# Reshaping a Minibinder Against a DUF3263 Domain Protein

The target is a DUF3263 domain-containing protein from Microbacterium.

Target sequence: MPAPTVQQLLDFEAAHADGLGDIEGEIRRMLGIPPARYFQLLMRAAATMEGQAHDAITAHRILRQIATSRATAAPSPGRAGPRGARS

Starting binder sequence: MSIIEKLIKKLAEKLRKFMSKQGINLSDEEFKNLQELLAGFVKGLRDLYRKKMGGEARNDKVFEKFLAEFIEDLDEDTLKFLASKMLEAMKQ

Folding the sequences together gives this model.
Amino acid sequence: MPAPTVQQLLDFEAAHADGLGDIEGEIRRMLGIPPARYFQLLMRAAATMEGQAHDAITAHRILRQIATSRATAAPSPGRAGPRGARS
Amino acid sequence: MSIIEKLIKKLAEKLRKFMSKQGINLSDEEFKNLQELLAGFVKGLRDLYRKKMGGEARNDKVFEKFLAEFIEDLDEDTLKFLASKMLEAMKQ
Repeated sequence: MPAPTVQQLLDFEAAHADGLGDIEGEIRRMLGIPPARYFQLLMRAAATMEGQAHDAITAHRILRQIATSRATAAPSPGRAGPRGARS
Repeated sequence: MSIIEKLIKKLAEKLRKFMSKQGINLSDEEFKNLQELLAGFVKGLRDLYRKKMGGEARNDKVFEKFLAEFIEDLDEDTLKFLASKMLEAMKQ
């Protein structure tokens, strides 16, 4: 079974954004890959120009969710970190 | 050290090794910075995983198993992607 395309990954993500049903099973059945692989490929697909041209809304949502932030990555003693960079 | 912290360090070590093969050698200070940035990435990945998978995905042990598999199954293209993102963030 061929690897999922950038378009297939983003279309699957958009159709299953709410996590309803057996999504792990759907990933394996419809895309032919394990969930760990799906998330790896999805992040890369969202970062491509092709993926953003295909579905900018889904692509940017994924990119915002995985964006790194020093405030979230290294909490200071106490609650010093700002809450600015939310997903 | 928690299981998540151990996995974050394992991911950081994989990326450091990959970067070294590309001619990029991190100082110990830069490696500490990488681990902090990867903690942020893992938090974002956890939130994405929980939204997508629902149900049992709210269990921290389920995410820990997923993260271990995610790190173990990294291919060269995904390592390159993550390294690029982390190096970009470290230039801040």

All structures and binding effects described here come from computer modelling; nothing was measured in the laboratory.

## Trial 1: L48T, K52S, F81H

This trial makes three replacements in the binder: L48T and K52S in helix 2, and F81H in helix 4. Predicted affinity is lower, so the parent sequence stays as it was.

In the parent, Leu48 packs against target residues Phe39, Ile62 and Gln65. Thr48 keeps Phe39 but otherwise meets only Ile66. Lys52 forms a salt bridge with the target's Glu13, and its side chain hydrogen-bonds to the backbone of Glu13 and His16; Ser52 keeps only packing on Phe39. His81 holds on to the target's Met43 and Arg44 but loses Ala47. One likely factor is that threonine and histidine offer a less nonpolar surface than leucine and phenylalanine, though the three effects cannot be separated.

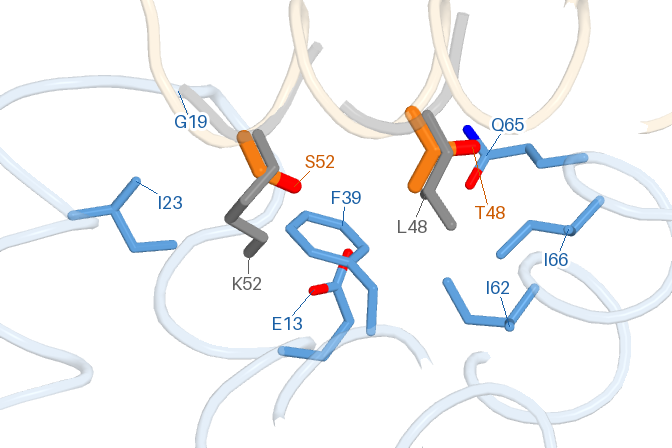
Binder replacements K52S and L48T near target residues Phe39, Ile62 and Glu13, with old side chains in gray, new ones in orange and the target in blue. Throughout, dashed lines are the polar contacts of just the one model drawn; the description keeps to bonds found in a majority of the models.

## Trial 2: E69M, F70I

Both replacements lie in helix 3 of the binder. Predicted affinity is far lower, and neither is kept.

Phe70 starts out packed against the target's Phe39, Gln40 and Met43, while its backbone hydrogen-bonds to Gln40. Ile70 loses all of these and touches Ala36 instead. Next to it, Glu69 makes only slight contact with Ala36, and Met69 packs there more fully. That small gain does not offset the rest. Isoleucine lacks an aromatic ring, which may be why it fails to replace phenylalanine here.

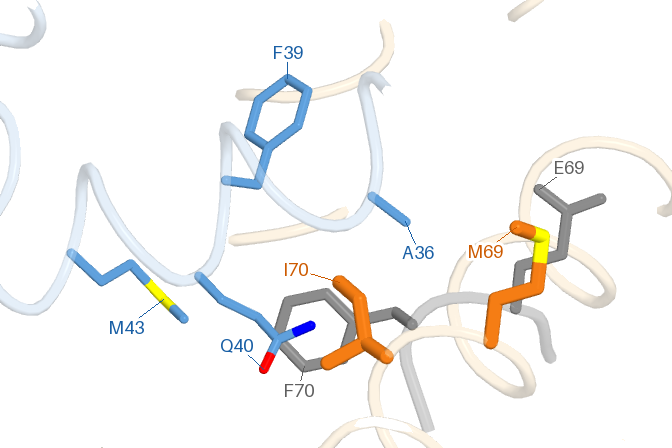
Binder replacements F70I and E69M beside target residues Ala36, Phe39, Gln40 and Met43.

## Trial 3: F66W, L74F, F81L

Here F66W falls in helix 3, L74F in the loop that follows, and F81L in helix 4. The model expects much weaker binding, and the parent sequence is unchanged.

Before the change, Phe66 packs on the target's Ala36 and Phe39, Leu74 grazes Gln40, and Phe81 covers Met43, Arg44 and Ala47. The variant has no reliably predicted placement on the target, so its new contacts cannot be read. Tryptophan is bulkier than phenylalanine and may fit poorly at position 66, but the other two replacements could equally be at fault.

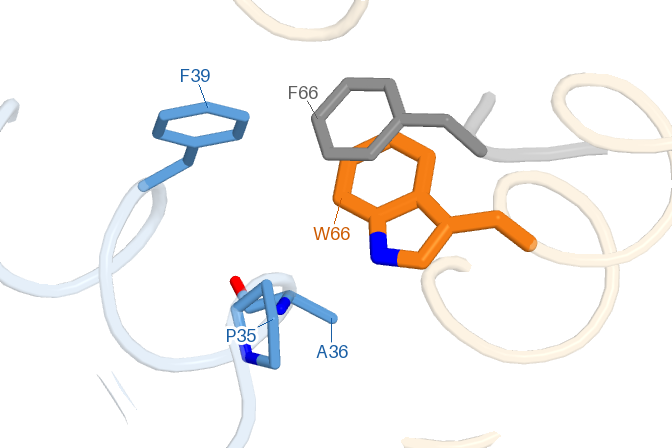
Binder replacement F66W near target residues Pro35, Ala36 and Phe39.

## Trial 4: K52R, F70K, D75S

The three replacements are K52R in helix 2, F70K in helix 3 and D75S in the loop before helix 4. Predicted affinity drops by a large margin, and all three are dropped.

The parent's Asp75 forms salt bridges with the target's Arg37 and Arg44, Phe70 packs on Phe39, Gln40 and Met43, and Lys52 reaches Glu13 and His16. The model cannot place this variant with confidence, so what survives is unknown. Two changes look costly on charge grounds: serine cannot pair with the arginines, and a lysine at 70 puts a positive charge where a nonpolar ring was. K52R, by contrast, keeps the charge.

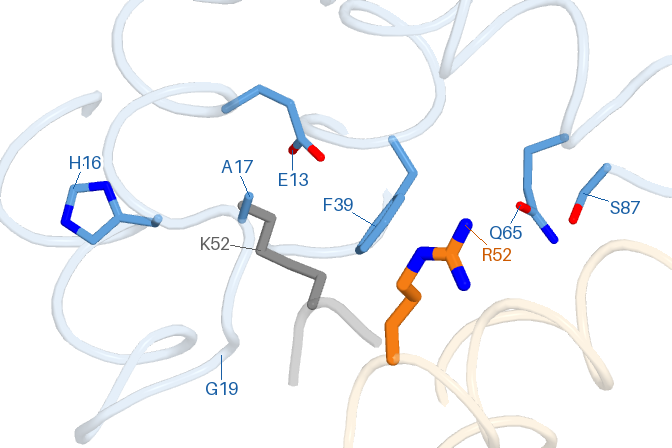
Binder replacement K52R, laid onto the earlier design's pose, near target residues Glu13, His16 and Phe39.

## Trial 5: M53I, E69Q

M53I is in helix 2 and E69Q in helix 3. Predicted affinity is essentially unchanged, and the parent sequence is retained.

The contacts alone would suggest a loss. Met53 packs against five target residues, Ile23, Glu24, Ile27, Pro35 and Phe39, whereas Ile53 only grazes Gly19. The binder's Asn33 also gives up its hydrogen bond to Arg70, and Lys52 its bond to the backbone of Glu13. In return, Gln69 packs on Ala36 and the binder's Tyr49 gains a hydrogen bond to Glu24. These gains may compensate, but the contacts do not settle it.

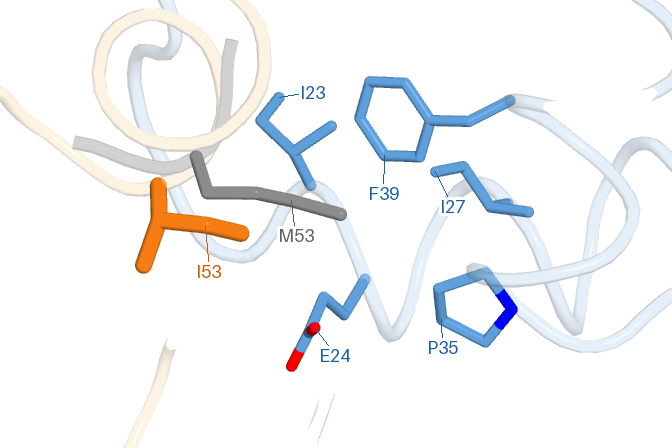
Binder replacement M53I near target residues Ile23, Glu24, Ile27, Pro35 and Phe39.

## Trial 6: E36R, K43N

Both replacements are in helix 2, at positions with no steady contact with the target. The prediction barely moves, and the parent sequence stands.

Neither Arg36 nor Asn43 finds a lasting partner on the target. Elsewhere, Lys52 begins to pack on the target's Tyr38 but loses its hydrogen bond to the backbone of Glu13, and Asn33 loses its bond to Arg70. Since both altered side chains lie outside the contact surface, a small effect is plausible.

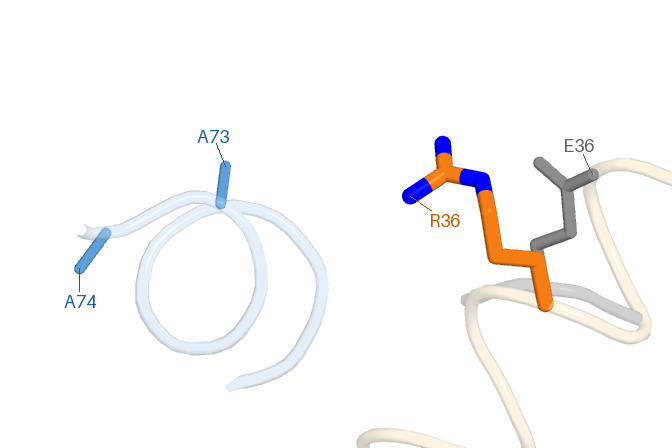
Binder replacement E36R near target residues Ala73 and Ala74.

## Trial 7: K43Q, F66T, F70N

K43Q sits in helix 2, while F66T and F70N are both in helix 3. Predicted affinity is far lower, and nothing is carried forward.

Lys43 has no steady target contact to lose. The two phenylalanines do: Phe66 packs on the target's Ala36 and Phe39, and Phe70 on Phe39, Gln40 and Met43. The variant lacks a trustworthy modelled position. Replacing two aromatic rings with small polar side chains probably strips away much of the nonpolar surface facing Phe39, although the trial cannot divide the blame between them.

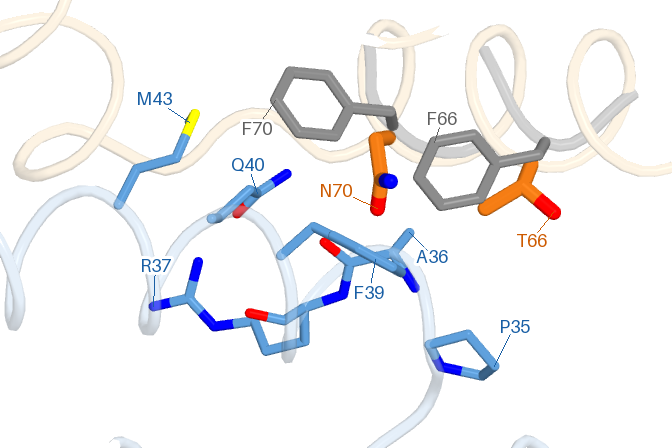
Binder replacements F70N and F66T, laid onto the earlier design's pose, near target residues Ala36, Phe39, Gln40 and Met43.

## Trial 8: F41T, F70L, T78D

This set spans three helices: F41T in helix 2, F70L in helix 3 and T78D in helix 4. Computed affinity is much reduced, leaving the parent sequence in place.

In the parent, Phe41 packs on the target's Met43 and Ile66, Phe70 covers Phe39, Gln40 and Met43, and Thr78 packs on Gln40 and hydrogen-bonds to Arg44. No dependable pose is available for the variant. Leucine is nonpolar but not aromatic, and threonine is smaller and more polar than phenylalanine, so two nonpolar contacts are probably weakened at once. Asp78 is harder to judge, since its negative charge could in principle suit Arg44.

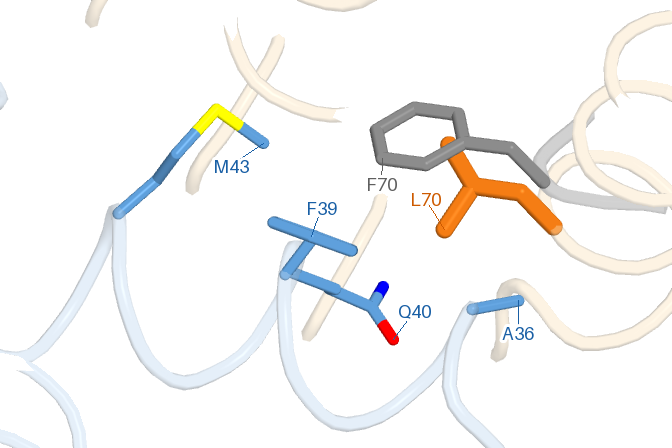
Binder replacement F70L near target residues Ala36, Phe39, Gln40 and Met43.

## Trial 9: F41L, L45H, Q92S

F41L and L45H are in helix 2, and Q92S is at the binder's C-terminal end. Predicted affinity falls steeply, and the parent sequence remains.

Leu41 still packs on the target's Ile66 but no longer on Met43. His45 moves from Phe39 to Ile66, while Ser92 grazes Arg70 just as Gln92 did. Thr78 gains a hydrogen bond to Gln40 and Leu82 reaches Met43, but Phe70 loses Met43 and Asp77 stops packing on Arg44. The likeliest cause is thinner nonpolar cover over Phe39 and Met43, with F41L and L45H both possible contributors.

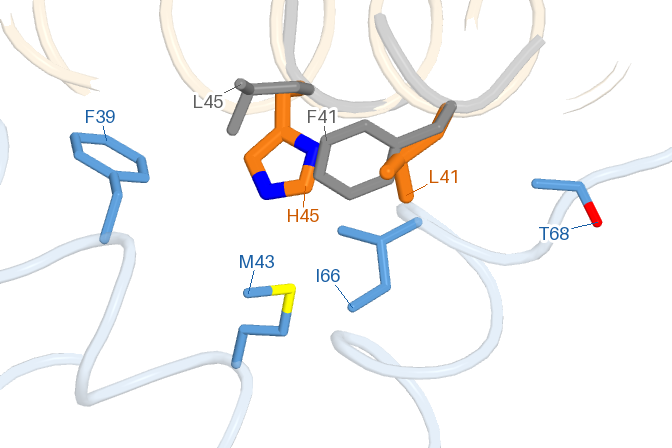
Binder replacements F41L and L45H near target residues Phe39, Met43, Ile66 and Thr68.

## Trial 10: E69M, F70Y, F81I

E69M and F70Y are neighbors in helix 3, and F81I is in helix 4. Binding is predicted to be far weaker, so the parent sequence does not change.

Tyr70 retains a great deal: packing on the target's Phe39 and Gln40, and the backbone hydrogen bond to Gln40. It loses Met43, and Ile81 loses Met43 too while keeping Arg44 and Ala47. Met69 merely grazes Ala36, as Glu69 did. The binder's Asp73 gains a salt bridge with Arg37. Reduced cover of Met43 may matter, but the contacts do not fully explain so large a drop.

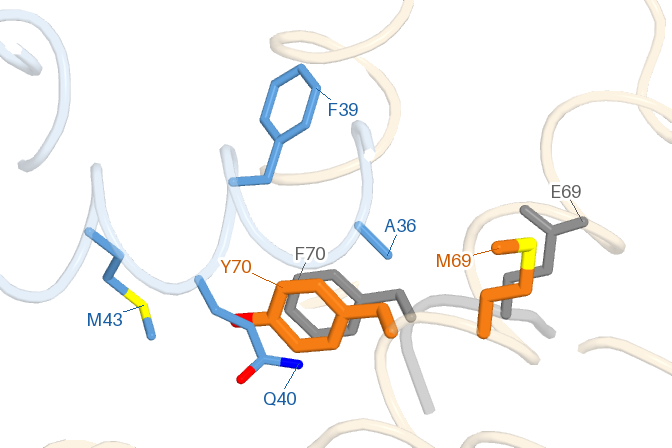
Binder replacements F70Y and E69M near target residues Ala36, Phe39, Gln40 and Met43.

## Trial 11: M53L, E69L, D73E

M53L is in helix 2; E69L and D73E are in helix 3. Predicted affinity is about level with the parent sequence, which is kept.

Leu53 holds the target's Ile23 and Glu24 but gives up Ile27, Pro35 and Phe39. Leu69 still only brushes Ala36, and Glu73 makes slight contact with Pro34, Ala36, Arg37 and Gln40. Tyr49 gains a hydrogen bond to Glu24 as Lys52 loses one to the backbone of Glu13. Leucine is nonpolar like methionine, and Glu73 preserves the negative charge of Asp73, which may be why little changes.

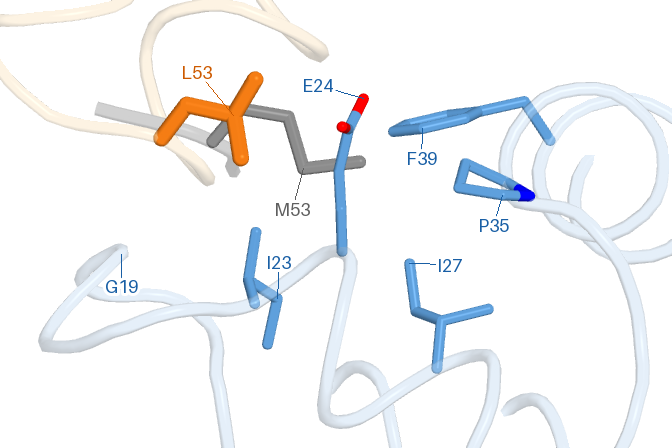
Binder replacement M53L near target residues Ile23, Glu24, Ile27, Pro35 and Phe39.

## Trial 12: G44N, D77G

G44N is in helix 2 and D77G in helix 4. Predicted affinity is higher, and both replacements enter the parent sequence.

Gly44 only grazes the target's Gln65, while Asn44 packs on Ile66. Gly77 gives up the salt bridge that Asp77 made with Arg44, although Asp75 still pairs with that arginine. Thr78 adds a hydrogen bond to Gln40. There are losses too: Asn33 no longer bonds to Arg70, Phe41 leaves Ile66 and Met86 leaves Thr68. Asparagine has a side chain where glycine has none, which may account for part of the gain; the share due to D77G is unknown.

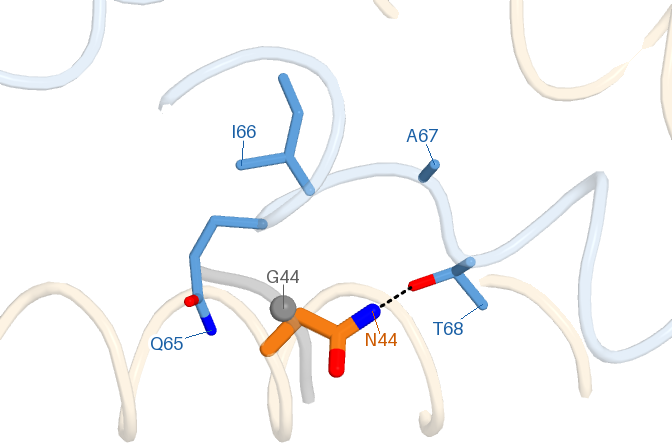
Binder replacement G44N near target residues Gln65, Ile66, Ala67 and Thr68.

## Trial 13: L37A, K52V, K85R

Made on the updated parent, this trial combines L37A and K52V in helix 2 with K85R in helix 4. Predicted affinity is higher again, and all three are carried forward.

Lys52 gives up its salt bridge with the target's Glu13, its hydrogen bond to the backbone of His16 and its packing on Ile23. Val52 keeps only Phe39. Arg85 now packs on Ile66, where Lys85 had no steady contact, and Ala37 grazes Thr68 much as Leu37 did. Leu45 loses Phe39, and Phe81 loses Ala47. Valine's nonpolar side chain may suit Phe39 better than a charged one, but Arg85 could be responsible instead.

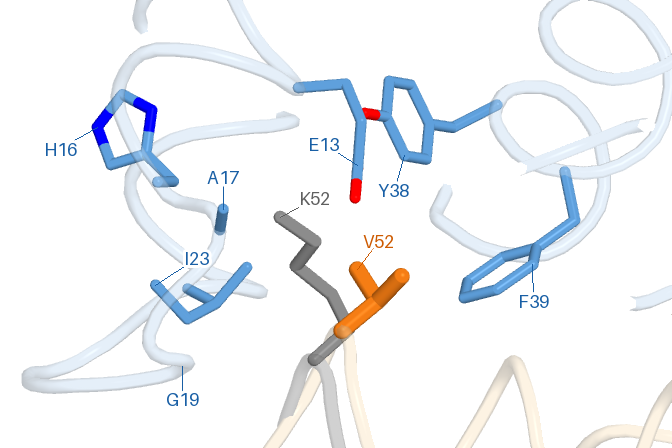
Binder replacement K52V near target residues Glu13, His16, Ile23 and Phe39.

## Trial 14: L48Y, F70K

L48Y is in helix 2 and F70K in helix 3. Predicted affinity is far lower, and the parent sequence from the previous trial holds.

Leu48 now packs on the target's Phe39 and Gln65. Phe70 packs on Gln40 and Met43, with its backbone still hydrogen-bonded to Gln40. The model gives no firm placement for the variant. A charged lysine is a poor match for the nonpolar contact with Met43, and tyrosine is much larger than leucine, so either replacement could be disruptive.

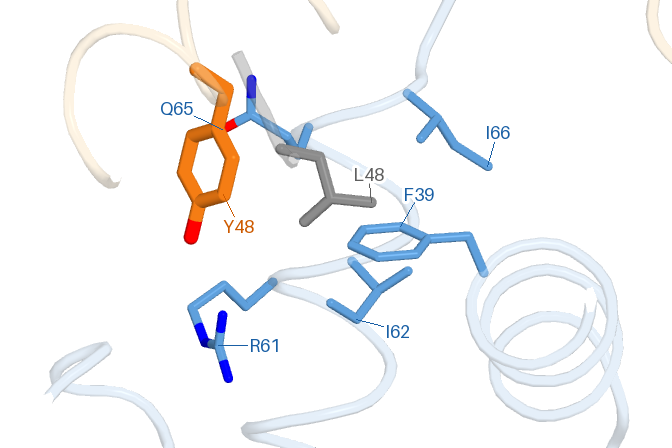
Binder replacement L48Y, laid onto the earlier design's pose, near target residues Phe39, Ile62, Gln65 and Ile66.

## Trial 15: K51Q, E69D

K51Q is in helix 2 and E69D in helix 3. Predicted affinity stays about the same, and the parent sequence is kept.

Lys51 hydrogen-bonds to the target's Gln65. Gln51 loses that bond and only grazes Ala17, Gly19, Arg61 and Gln65. Asp69 touches Ala36 as lightly as Glu69 did, with the same charge. The bond from Lys51 may therefore contribute little.

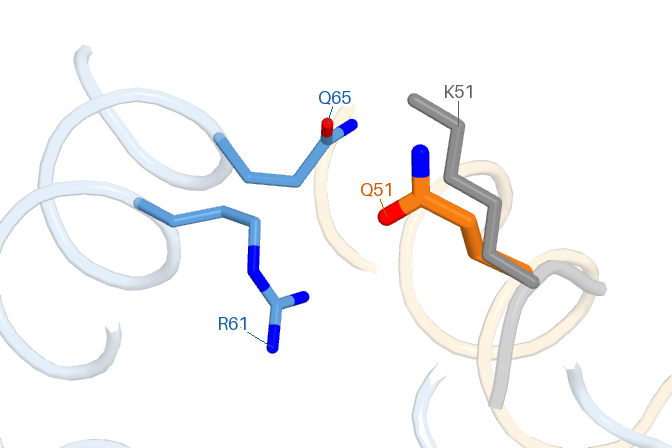
Binder replacement K51Q near target residues Arg61 and Gln65.

## Trial 16: Y49F, K51Q, E69D

This trial repeats K51Q and E69D and adds Y49F, also in helix 2. Predicted affinity is again about the same, so the parent sequence does not change.

Phe49 packs on the target's Phe39 just as Tyr49 does. This time Gln51 keeps the hydrogen bond to Gln65, and Asp69 still only grazes Ala36. Tyrosine and phenylalanine share an aromatic ring, which probably explains why they are interchangeable here.

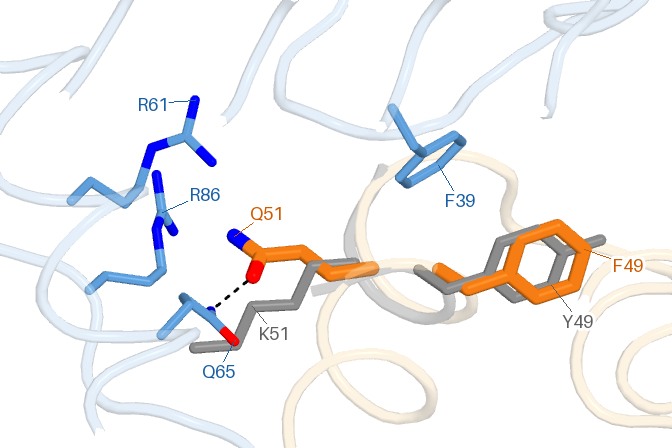
Binder replacements K51Q and Y49F near target residues Phe39, Arg61 and Gln65.

## The best design

The best design is the parent sequence left by trial 13. It carries L37A, G44N, K52V, D77G and K85R, and its predicted affinity is higher than the starting design's.

Final binder sequence: MSIIEKLIKKLAEKLRKFMSKQGINLSDEEFKNLQEALAGFVKNLRDLYRKVMGGEARNDKVFEKFLAEFIEDLDEGTLKFLASRMLEAMKQ

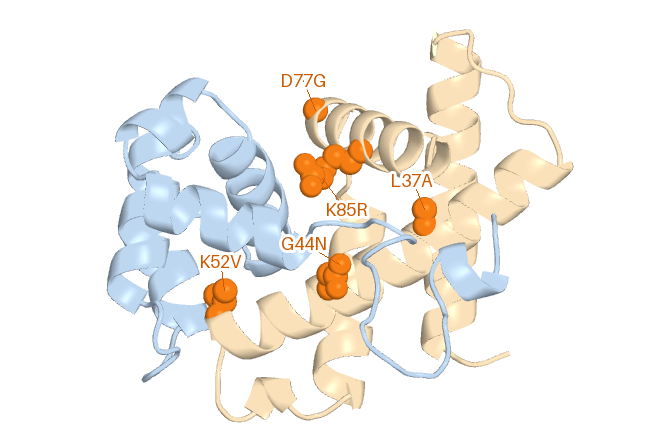
The whole final complex, with the target in pale blue, the binder in pale orange and the side chains that differ from the start as orange spheres.

## What this target wants from a binder

The predictions favor a nonpolar, largely aromatic binder surface around the target's Phe39 and Met43. Phe41, Leu48, Phe66, Phe70 and Phe81 supply most of it. Every trial that replaced any of them scored lower, whether the newcomer was polar, charged or simply a different nonpolar residue. Phe70 has the broadest evidence, with isoleucine, leucine, tyrosine, asparagine and lysine all tried, but always alongside other replacements, so its own share remains unproven.

Around that center, the predictions favor keeping Asp75, which pairs with Arg37 and Arg44, and Thr78, which bonds to Gln40 and Arg44. Each was replaced only once, in company. Near Gln65 and Ile66, Asn44 and Arg85 are sensible choices, since both arrived with improvements. At position 52, valine came with a gain, while serine and arginine came with losses; nonpolar looks best there, with the same caution.

Positions 49, 51, 53 and 69 look tolerant of the similar residues tried. The main things to avoid are a charged or small polar side chain facing Phe39 and Met43, and the assumption that more contacts always mean a better prediction: Val52 makes fewer than Lys52, yet belongs to the best design.